The surface this antibody Fv covers is almost entirely helical, and mixes lysines and acidic side chains with an aromatic, largely nonpolar patch. It belongs to a transcription elongation factor GreA/GreB N-terminal domain-containing protein from the Microgenomates group. All structures and binding effects here are computed predictions, not measurements.

Target sequence: MTQSEKLEQLQAKLKVAEEKLAKAMKEQGEACGDACDWHDNNVYDLATSPTNTYQVFVDDLMREIRDLQKSK

Starting design: VH: EVQLVESGGGVVQPGRSLRLSCAASGFTFSNFDMHWVRQAPGKGPEWVAVISKDGGEKHSADSVKGRFTISRDNSFNTLYLQMNSLGPEDTAVYYCARRKPTGFDILDNPILAFWGQGTLVTVSS VL: QSVLTQPPSVSGAPGQRVTISCTGSSSNIGGGESVHWYQQLPGRAPKLLIFDNVLQPSGVPDRFSGSKSGTSASLAITGLQTEDEAYYYCQSWDDSLNEVVFGGGTKVTVL

A model of the two together, with the target as the first chain:
């Protein structure tokens, strides 16, 4: 797999992860109402919320893309 | 380390009952919806049931509805499956599974990230 | 039988590419539901391999990739290795049944 093909694959994965993150953030806002933020959500700690699950994946993919681009 | 250990399987006669347990460790059990999935010999997996993190909501496959009951005890980090009126079609390895925390509703598409090693239930005369 | 349809077997020589199809319907994959893939080695529990059509958990080699189009999904294994010999299952959600649904499985044989 070429470096260019790997970059395209990672960018496609990032797009899916970002879409899932956006959906999770919208659903979290709807479930919590107008008073909710991540600091006040005792039911969901940061590590186990749907938003955090996809945020971690987005961050990891962004780091992978950056590292691939720096190797050239 | 996430660990799920099923127990309670065995050989039983048709029409009998059996209760399976799944001991959970390495994570905060009460934060996760939990599933039972079974796999008959030589076949693909078949989903059995789900229970919400607080135990307040449950849903099961039509093939087991009315016969099987999923439950949990969050104070003992244990998931249960009560199986009544067992028949030969219930012969399978039974797995407990934990989903990724990707949704707010048990009636959605789970990502089953962690599975136990399973317990074998054989229903035979 | 299985709500999702997979070929019973595929084979390839080491280093080759194999693909495994997973065909559903408008009540599951065709209705926009994601597809997840599991690898099952003999005598072991299934292990998550791909989720949300394309995403990989930590530790899964890059040679495993997924895609989805229409009512079908596909798992590709490139650079096939002897340890890839296993059963592979697709999984989704069916909106008509309100159930998690699996494929019947595909045995990958390395020649």
């Amino acid at each position: 797999m070429t470096q260019s093909e790997k970059l395209e694959q990672l960018q496609a994965k990032l797009k899916v992860a970002e879409e899932k993150l956006a959906k999770a953030m919208k659903e979290q806002g709807e479930a919590c109402g107008d008073a909710c933020d991540w600091h006040d959500n005792n039911v969901y700690d940061l590590a186990t919320s749907p938003t955090n699950t996809y945020q971690v994946f987005v961050d990891d993919l962004m780091r992978e893309i950056r590292d691939l681009q720096k190797s050239k | 380390e996430v660990q799920l250990v099923e127990s309670g399987g065995g050989v039983v006669q048709p029409g009998r009952s059996l209760r399976l347990s799944c001991a959970a460790s390495g994570f905060t059990f009460s934060n996760f919806d939990m599933h039972w999935v079974r796999q008959a010999p030589g076949k693909g997996p078949e989903w059995v049931a789900v229970i919400s993190k607080d135990g307040g909501e449950k849903h099961s496959a039509d093939s087991v509805k009315g016969r099987f009951t999923i439950s949990r005890d969050n104070s003992f980090n244990t998931l249960y499956l009560q199986m009544n009126s067992l028949g030969p079609e219930d012969t399978a390895v039974y797995y407990c599974a934990r989903r990724k925390p990707t949704g707010f509703d048990i009636l959605d598409n789970p990502i089953l990230a962690f599975w136990g090693q399973g317990t074998l239930v054989t229903v035979s005369s | 039988q299985s709500v999702l349809t997979q070929p019973p077997s595929v084979s390839g020589a080491p280093g080759q590419r194999v693909t495994i199809s997973c065909t559903g319907s408008s009540s599951n994959i065709g209705g926009g539901e994601s597809v997840h893939w599991y690898q099952q080695l003999p005598g072991r529990a299934p292990k998550l391999l791909i989720f949300d059509n394309v995403l990989q958990p930590s530790g899964v080699p890059d040679r495993f990739s997924g895609s989805k189009s229409g009512t079908s999904a596909s798992l590709a294994i490139t650079g096939l290795q002897t340890e890839d010999e296993a059963y592979y299952y697709c999984q989704s959600w069916d909106d008509s049944l309100n159930e998690v649904v699996f494929g019947g499985g595909t045995k990958v044989t390395v020649l």

Numbering runs sequentially along each chain. Binder residues are marked VH or VL, and unmarked residues are the target's. At the start, VH reaches from Glu27, Gln28 and Ala31 to the stretch between Thr48 and Tyr54. VL covers Lys13 to Lys20, Tyr54 and Phe57, and forms a salt bridge with Lys6. Each round makes one or more swaps in the reference, the best design so far.

## Round 1

What happens with VH Phe104Ile in CDR-H3 and VL Asp52Trp/Gln56Ile in CDR-L2?

Result: The modelled interaction gets much weaker. In the reference, VH Phe104 lies against Glu27, Gln28, Ala31 and Pro50, while VL Gln56 only grazes the target. VL Asp52 makes a salt bridge to Lys20, which tryptophan cannot supply, and a hydrogen bond to Tyr54. The variant has no reliable pose, and no single swap can be blamed.

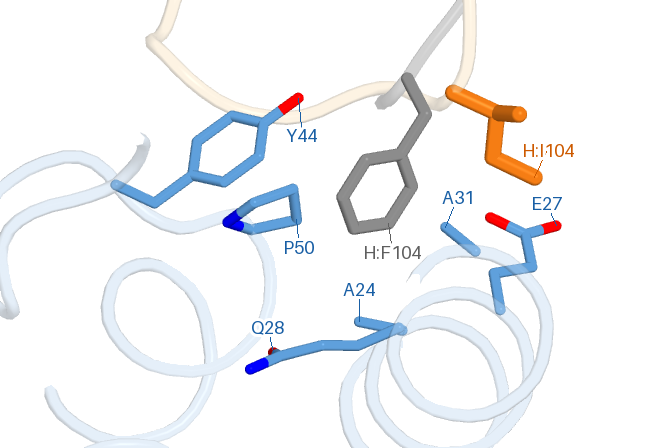
VH Phe104Ile overlaid on the reference pose near Glu27, Gln28, Ala31 and Pro50, with the old side chain gray, the new one orange and target residues blue. Dashes in these pictures mark polar contacts in a single prediction; the text follows the consensus of the predictions, so the two can differ.

## Round 2

How does VL Ser34Asp, in CDR-L1, fare?

Result: The modelled interaction stays about the same. The serine's hydrogen bond to Lys20 becomes a salt bridge, but VL Asp52 loses its own bridge to that lysine, and VL Val54 leaves Lys13. The new acid seems merely to take over an existing pairing, and the reference stands.

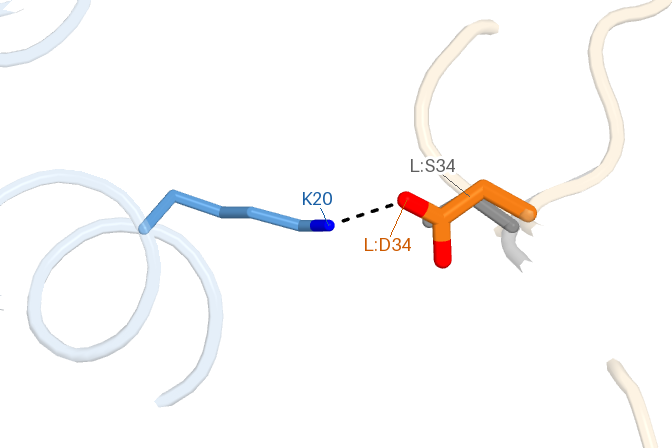
VL Ser34Asp beside Lys20.

## Round 3

What comes of VH Thr102Asn/Phe104Pro/Asp108Glu, all in CDR-H3?

Result: The modelled interaction weakens. In the reference, VH Thr102 rests on Tyr54 and VH Asp108 has no lasting contact. Proline at VH 104 removes a broad ring and constrains the backbone, a plausible cost, but the swaps come together and the new pose is uncertain.

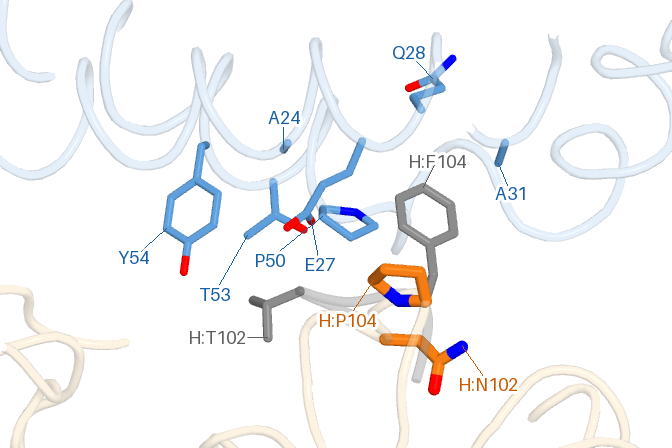
VH Phe104Pro and Thr102Asn near Glu27, Gln28, Pro50 and Tyr54.

## Round 4

What does VL Leu55Gln do in CDR-L2?

Result: It makes the modelled interaction far weaker. The leucine nestles among Lys13, Val16, Ala17 and Phe57, and the variant cannot be placed with confidence. A polar amide probably suits this greasy spot poorly.

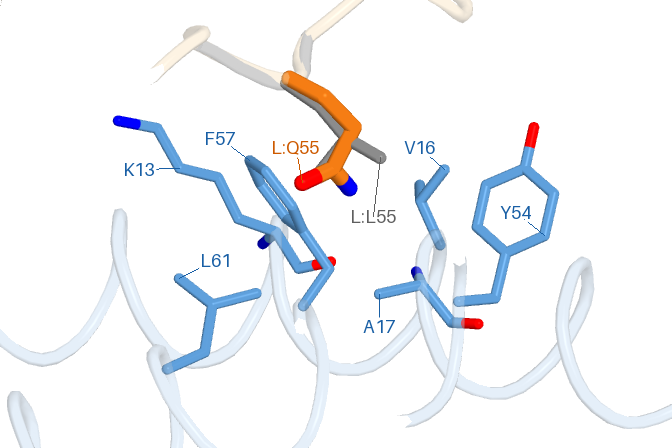
VL Leu55Gln superimposed on the reference pose, among Lys13, Val16, Ala17 and Phe57.

## Round 5

What is the effect of VL Asp52Glu, in the same loop?

Result: The modelled interaction gets weaker. Aspartate packs against Lys20 and Tyr54, pairing with the first and hydrogen bonding to the second. Glutamate keeps the charge but adds a carbon, and yields no dependable pose. Reach therefore appears to matter as well as charge.

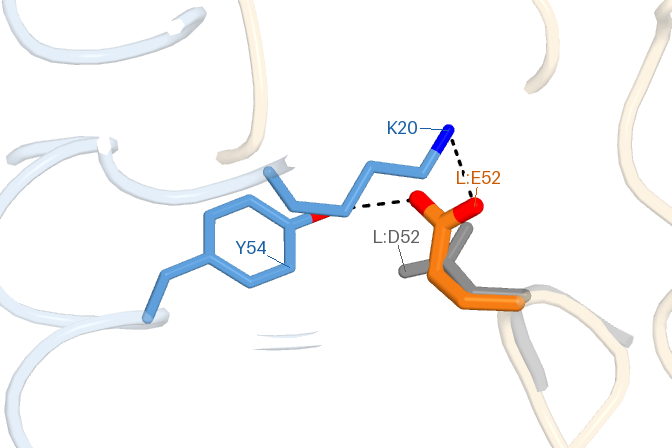
VL Asp52Glu with Lys20 and Tyr54.

## Round 6

Where does VH Pro101Tyr, in CDR-H3, lead?

Result: The modelled interaction gets stronger, and this becomes the reference. Proline touches Thr48 and has a backbone hydrogen bond to Thr53. Tyrosine gives up that bond but spreads across Thr48, Pro50, Thr53 and Tyr54, and VH Thr102 now hydrogen bonds to the Thr48 backbone. These gains presumably outweigh the lost packing of VH Thr102 on Tyr54, VH Phe104 on Pro50 and VL Leu55 on Val16.

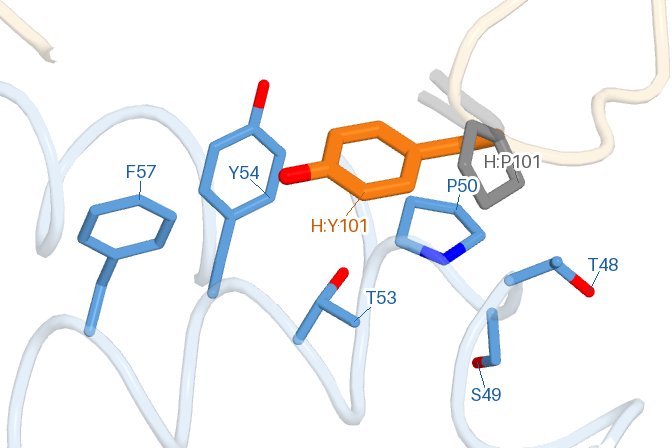
VH Pro101Tyr among Thr48, Pro50, Thr53 and Tyr54.

## Round 7

How does VL Leu55Arg play out in CDR-L2?

Result: A much weaker modelled interaction follows. The leucine in this reference leans on Lys13, whereas the arginine variant has no trustworthy pose. Like glutamine, arginine brings a polar end to a nonpolar site, and its charge may also repel Lys13.

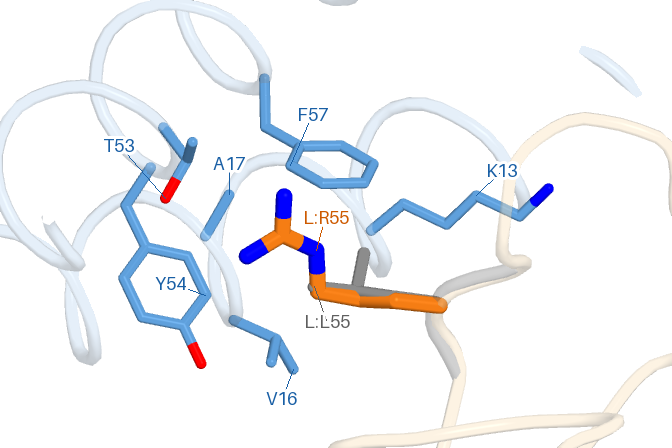
VL Leu55Arg laid over the reference pose near Lys13, Val16 and Phe57.

## Round 8

What follows from VH Phe32Leu/Tyr101Phe/Thr102Asn, across CDR-H1 and CDR-H3?

Result: The modelled interaction gets much stronger, and all three swaps carry forward. VH Leu32 and Phe101 keep their predecessors' packing partners, while VH Asn102 loses the hydrogen bonds to Thr48 and just brushes Pro50. VL Leu55 adds Val16 and Tyr54, VL Gln56 hydrogen bonds to Lys13, and VH Phe104 slips off Gln28 and Ala31. VL may be better seated, but the contacts do not single out a swap.

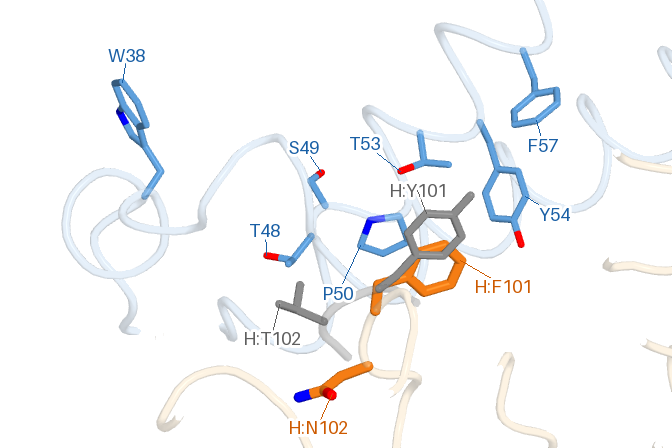
VH Tyr101Phe and Thr102Asn near Thr48, Pro50, Thr53 and Tyr54.

## Round 9

What about VH Arg98Asn, at the base of CDR-H3?

Result: The modelled interaction is far weaker. Arginine only skims Thr48, and asparagine makes no persistent contact. So small a change in contact does not explain the drop, though the arginine might support the loop's shape.

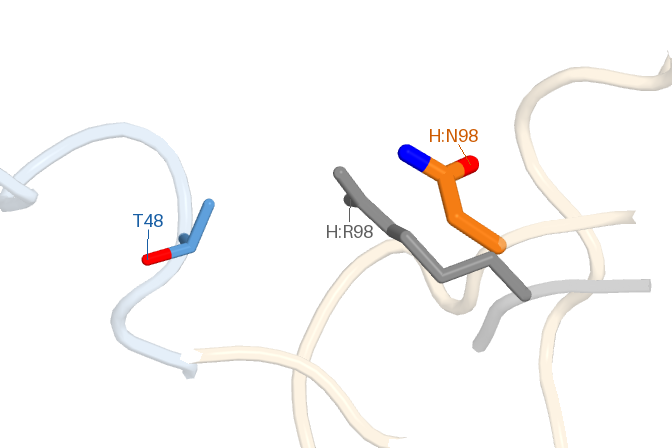
VH Arg98Asn near Thr48.

## Round 10

How does the design respond to VL Leu55Trp in CDR-L2?

Result: Its modelled interaction weakens sharply. Tryptophan keeps Lys13 and Phe57 but trades Val16 and Tyr54 for Ala17 and Leu61. The pose shifts, with VH Leu32 leaving Thr48 and VH Phe104 gaining Ala24, Gln28 and Pro50. Taken with glutamine and arginine, this suggests a site that needs a nonpolar side chain of modest size.

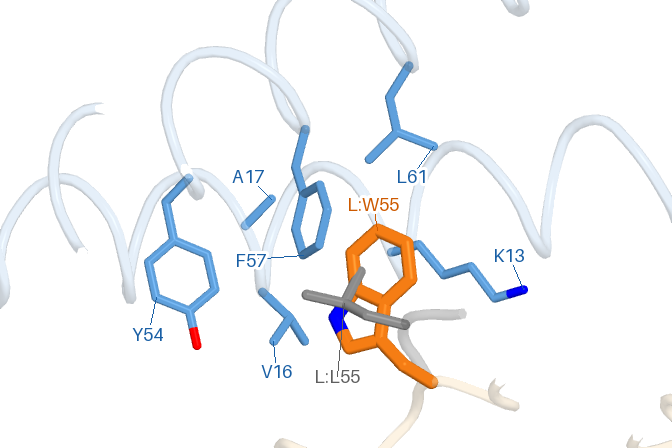
VL Leu55Trp among Lys13, Val16, Ala17, Tyr54, Phe57 and Leu61.

## Round 11

What does VH Lys100Asn bring to CDR-H3?

Result: The modelled interaction gets much weaker. Lysine lightly touches Ala47, Thr48 and Thr53, and asparagine reaches only Thr48. Length or positive charge may matter here, but these faint contacts leave the cause open.

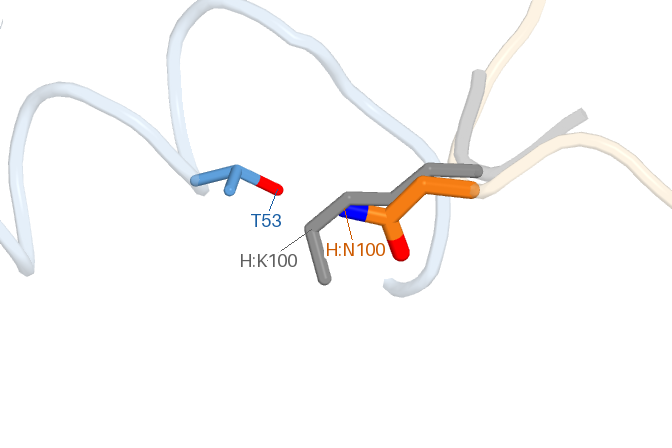
VH Lys100Asn near Thr53.

## Round 12

How does VH Leu32Gln, in CDR-H1, turn out?

Result: The modelled interaction comes out weaker. Leucine packs against Thr48, as phenylalanine does earlier, while glutamine hardly meets it. VH Phe104 regains Ala31, but VL Asp52 stops packing against Tyr54. The methyl-bearing Thr48 seems to prefer a nonpolar neighbour.

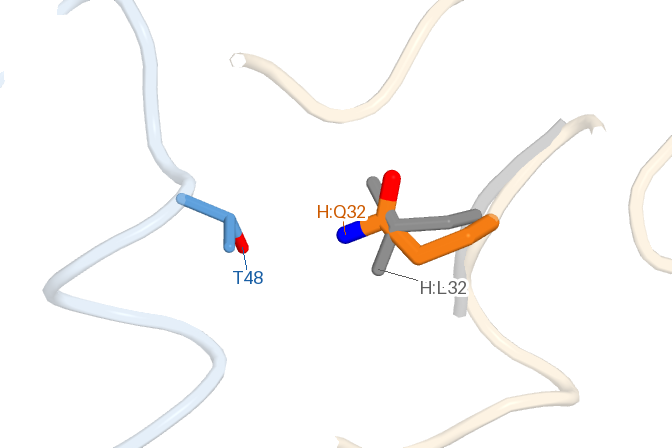
VH Leu32Gln beside Thr48.

## Round 13

What happens with VH Ile111Met, late in CDR-H3?

Result: This swap weakens the modelled interaction. Both side chains only graze Tyr54, but with methionine, VL Leu55 loses its contact with that ring. The stiffer, branched isoleucine may help hold the surrounding packing in place.

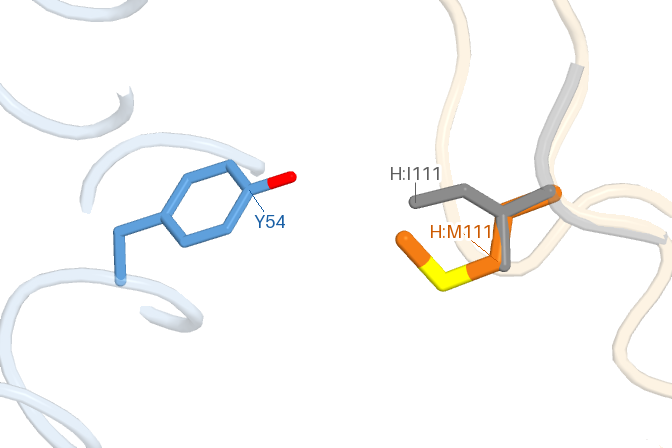
VH Ile111Met near Tyr54.

## Round 14

What comes of VH Phe101Leu/Gly103Leu/Phe104Tyr in CDR-H3?

Result: The modelled interaction strengthens, giving a new reference. VH Leu101 keeps Thr48, Pro50, Thr53 and Tyr54, and VH Leu103 meets Pro50 where glycine has no steady partner. VH Tyr104 extends from Glu27 to Gln28 and Ala31, while VH Asn102 gains packing and a backbone-to-backbone hydrogen bond with Thr48. Fuller coverage probably helps, although the credit cannot be divided.

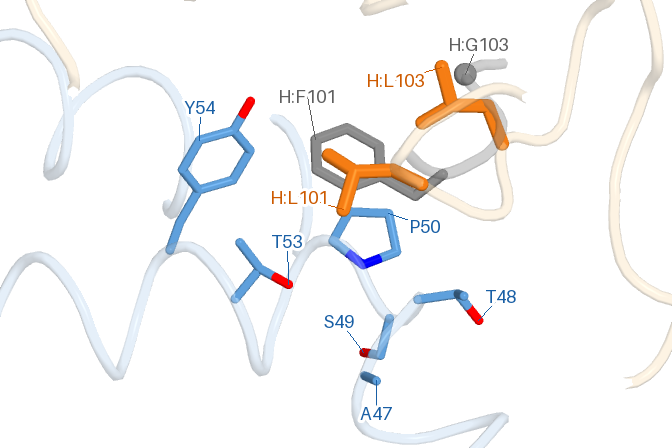
VH Phe101Leu and Gly103Leu near Thr48, Pro50, Thr53 and Tyr54.

## Round 15

How do VH Leu101Met in CDR-H3 and VL Ser34Lys/Phe51Gly, in CDR-L1 and the framework, fare together?

Result: The modelled interaction becomes far weaker. No reliable pose shows whether methionine can match the leucine's packing. Lysine at VL 34 replaces a hydrogen bond partner of Lys20 with a like charge, and glycine at VL 51 removes the ring that covers Phe57. Any of the three could contribute.

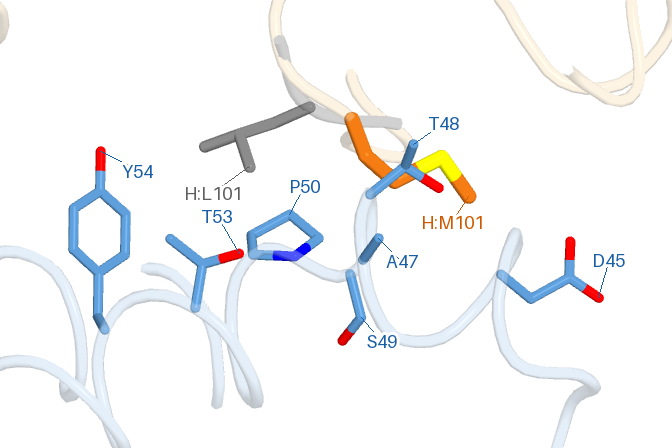
VH Leu101Met overlaid on the reference pose near Thr48, Pro50, Thr53 and Tyr54.

## Round 16

What is the effect of VH Lys100Glu/Leu101Tyr in CDR-H3 with VL Val54Ile in CDR-L2?

Result: The modelled interaction gets much weaker. The swaps reverse a charge near Ala47, Thr48 and Thr53, enlarge the residue over Pro50, and add bulk where VL Val54 meets Lys13 and Val16. The new pose is unresolved. Losing VH Lys100 is a suspect, given round 11, but is not isolated here.

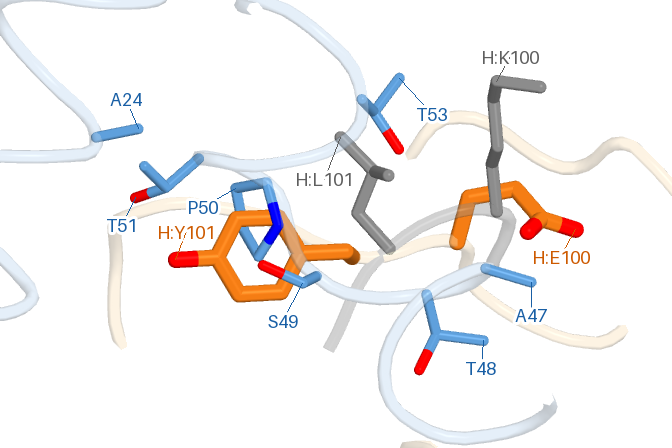
VH Leu101Tyr and Lys100Glu superimposed on the reference pose near Ala47, Thr48, Pro50 and Thr53.

## Round 17

Where do VH Leu32Phe/Leu101Tyr, in CDR-H1 and CDR-H3, and VL Ser34Asp, in CDR-L1, lead?

Result: They leave the modelled interaction much weaker. VH Phe32 still touches Thr48, and VL Asp34 forms a salt bridge with Lys20. VH Tyr101 gains a hydrogen bond to Tyr54 but loses Thr48. VH Asn102 also lets go of Thr48, VH Leu103 leaves Pro50, VH Lys100 settles on Thr53, and VL Asp62 nears the like-charged Glu64. Tyrosine at VH 101 helps in round 6, so the trouble may lie in its changed surroundings or the accompanying swaps.

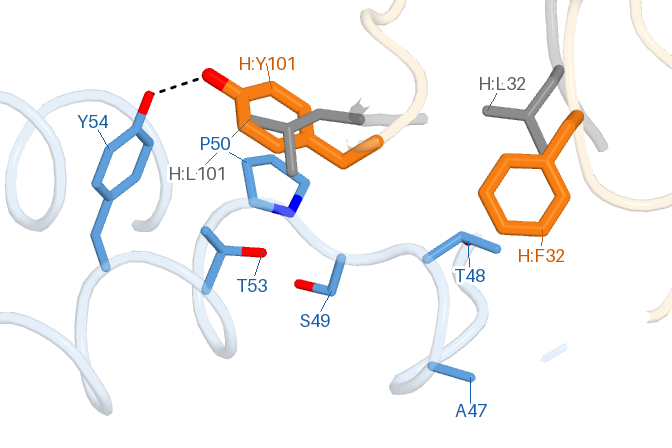
VH Leu101Tyr and Leu32Phe near Thr48, Pro50, Thr53 and Tyr54.

## Round 18

What does VH Asp54Lys do in CDR-H2?

Result: The modelled interaction is essentially unchanged, and the reference stays. Neither side chain has a lasting target contact, which probably explains why reversing the charge matters little, even though VH Leu101 loses its packing on Thr48.

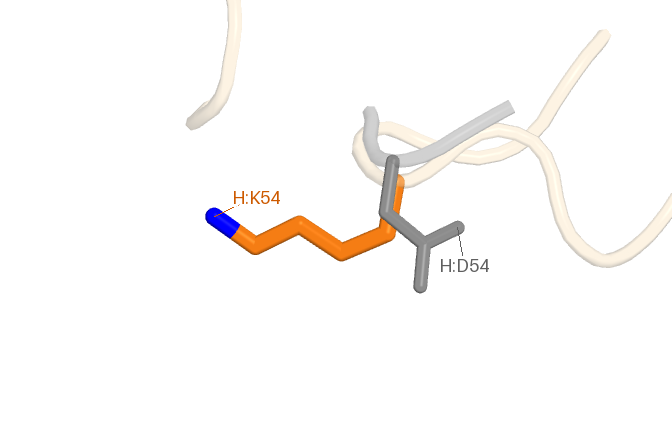
VH Asp54Lys, with no target residue close enough to draw.

## What this target favors

The best design comes from round 14, with a confidently predicted interface and a much stronger modelled interaction than the start. It carries VH Phe32Leu/Pro101Leu/Thr102Asn/Gly103Leu/Phe104Tyr and an unchanged VL.

Final design: VH: EVQLVESGGGVVQPGRSLRLSCAASGFTFSNLDMHWVRQAPGKGPEWVAVISKDGGEKHSADSVKGRFTISRDNSFNTLYLQMNSLGPEDTAVYYCARRKLNLYDILDNPILAFWGQGTLVTVSS VL: QSVLTQPPSVSGAPGQRVTISCTGSSSNIGGGESVHWYQQLPGRAPKLLIFDNVLQPSGVPDRFSGSKSGTSASLAITGLQTEDEAYYYCQSWDDSLNEVVFGGGTKVTVL

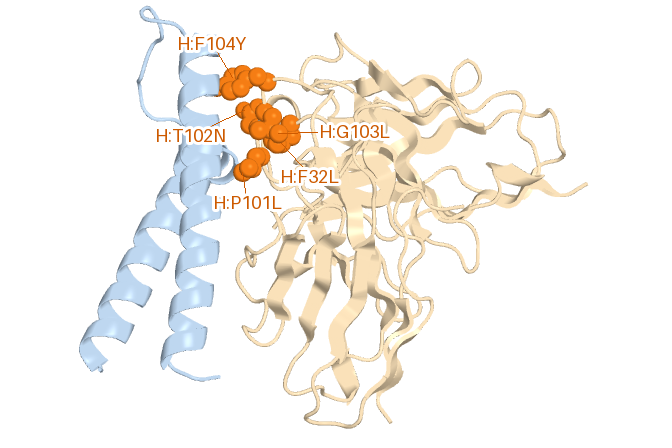
The final complex, with the target pale blue, the binder pale orange and the side chains that differ from the start as orange spheres.

On VH, the predictions favor nonpolar cover over Thr48, Pro50, Thr53 and Tyr54. Position 101 is central, with tyrosine, phenylalanine and leucine each spanning this patch in a leading design. Leucines at VH 32 and 103 flank it, VH Asn102 bonds to the Thr48 backbone, and an aromatic ring at VH 104 covers Glu27, Gln28 and Ala31. VH Asn31 adds a hydrogen bond to Asp45.

On VL, they favor the short acid Asp52 facing the target's Lys20 and Tyr54, and a medium-sized hydrophobe, Leu55, against the target's Lys13, Tyr54 and Phe57. VL Phe51 and Val54 extend the packing, while VL Ser34, Gln56 and Asp62 engage Lys20, Lys13 and Lys6 respectively.

The predictions argue against polar or bulky side chains at VL 55, a longer acid at VL 52 and glutamine at VH 32, and show no benefit from a second acid at Lys20. They also favor keeping VH Arg98, Lys100 and Ile111, each costly to replace despite only light contact with the target.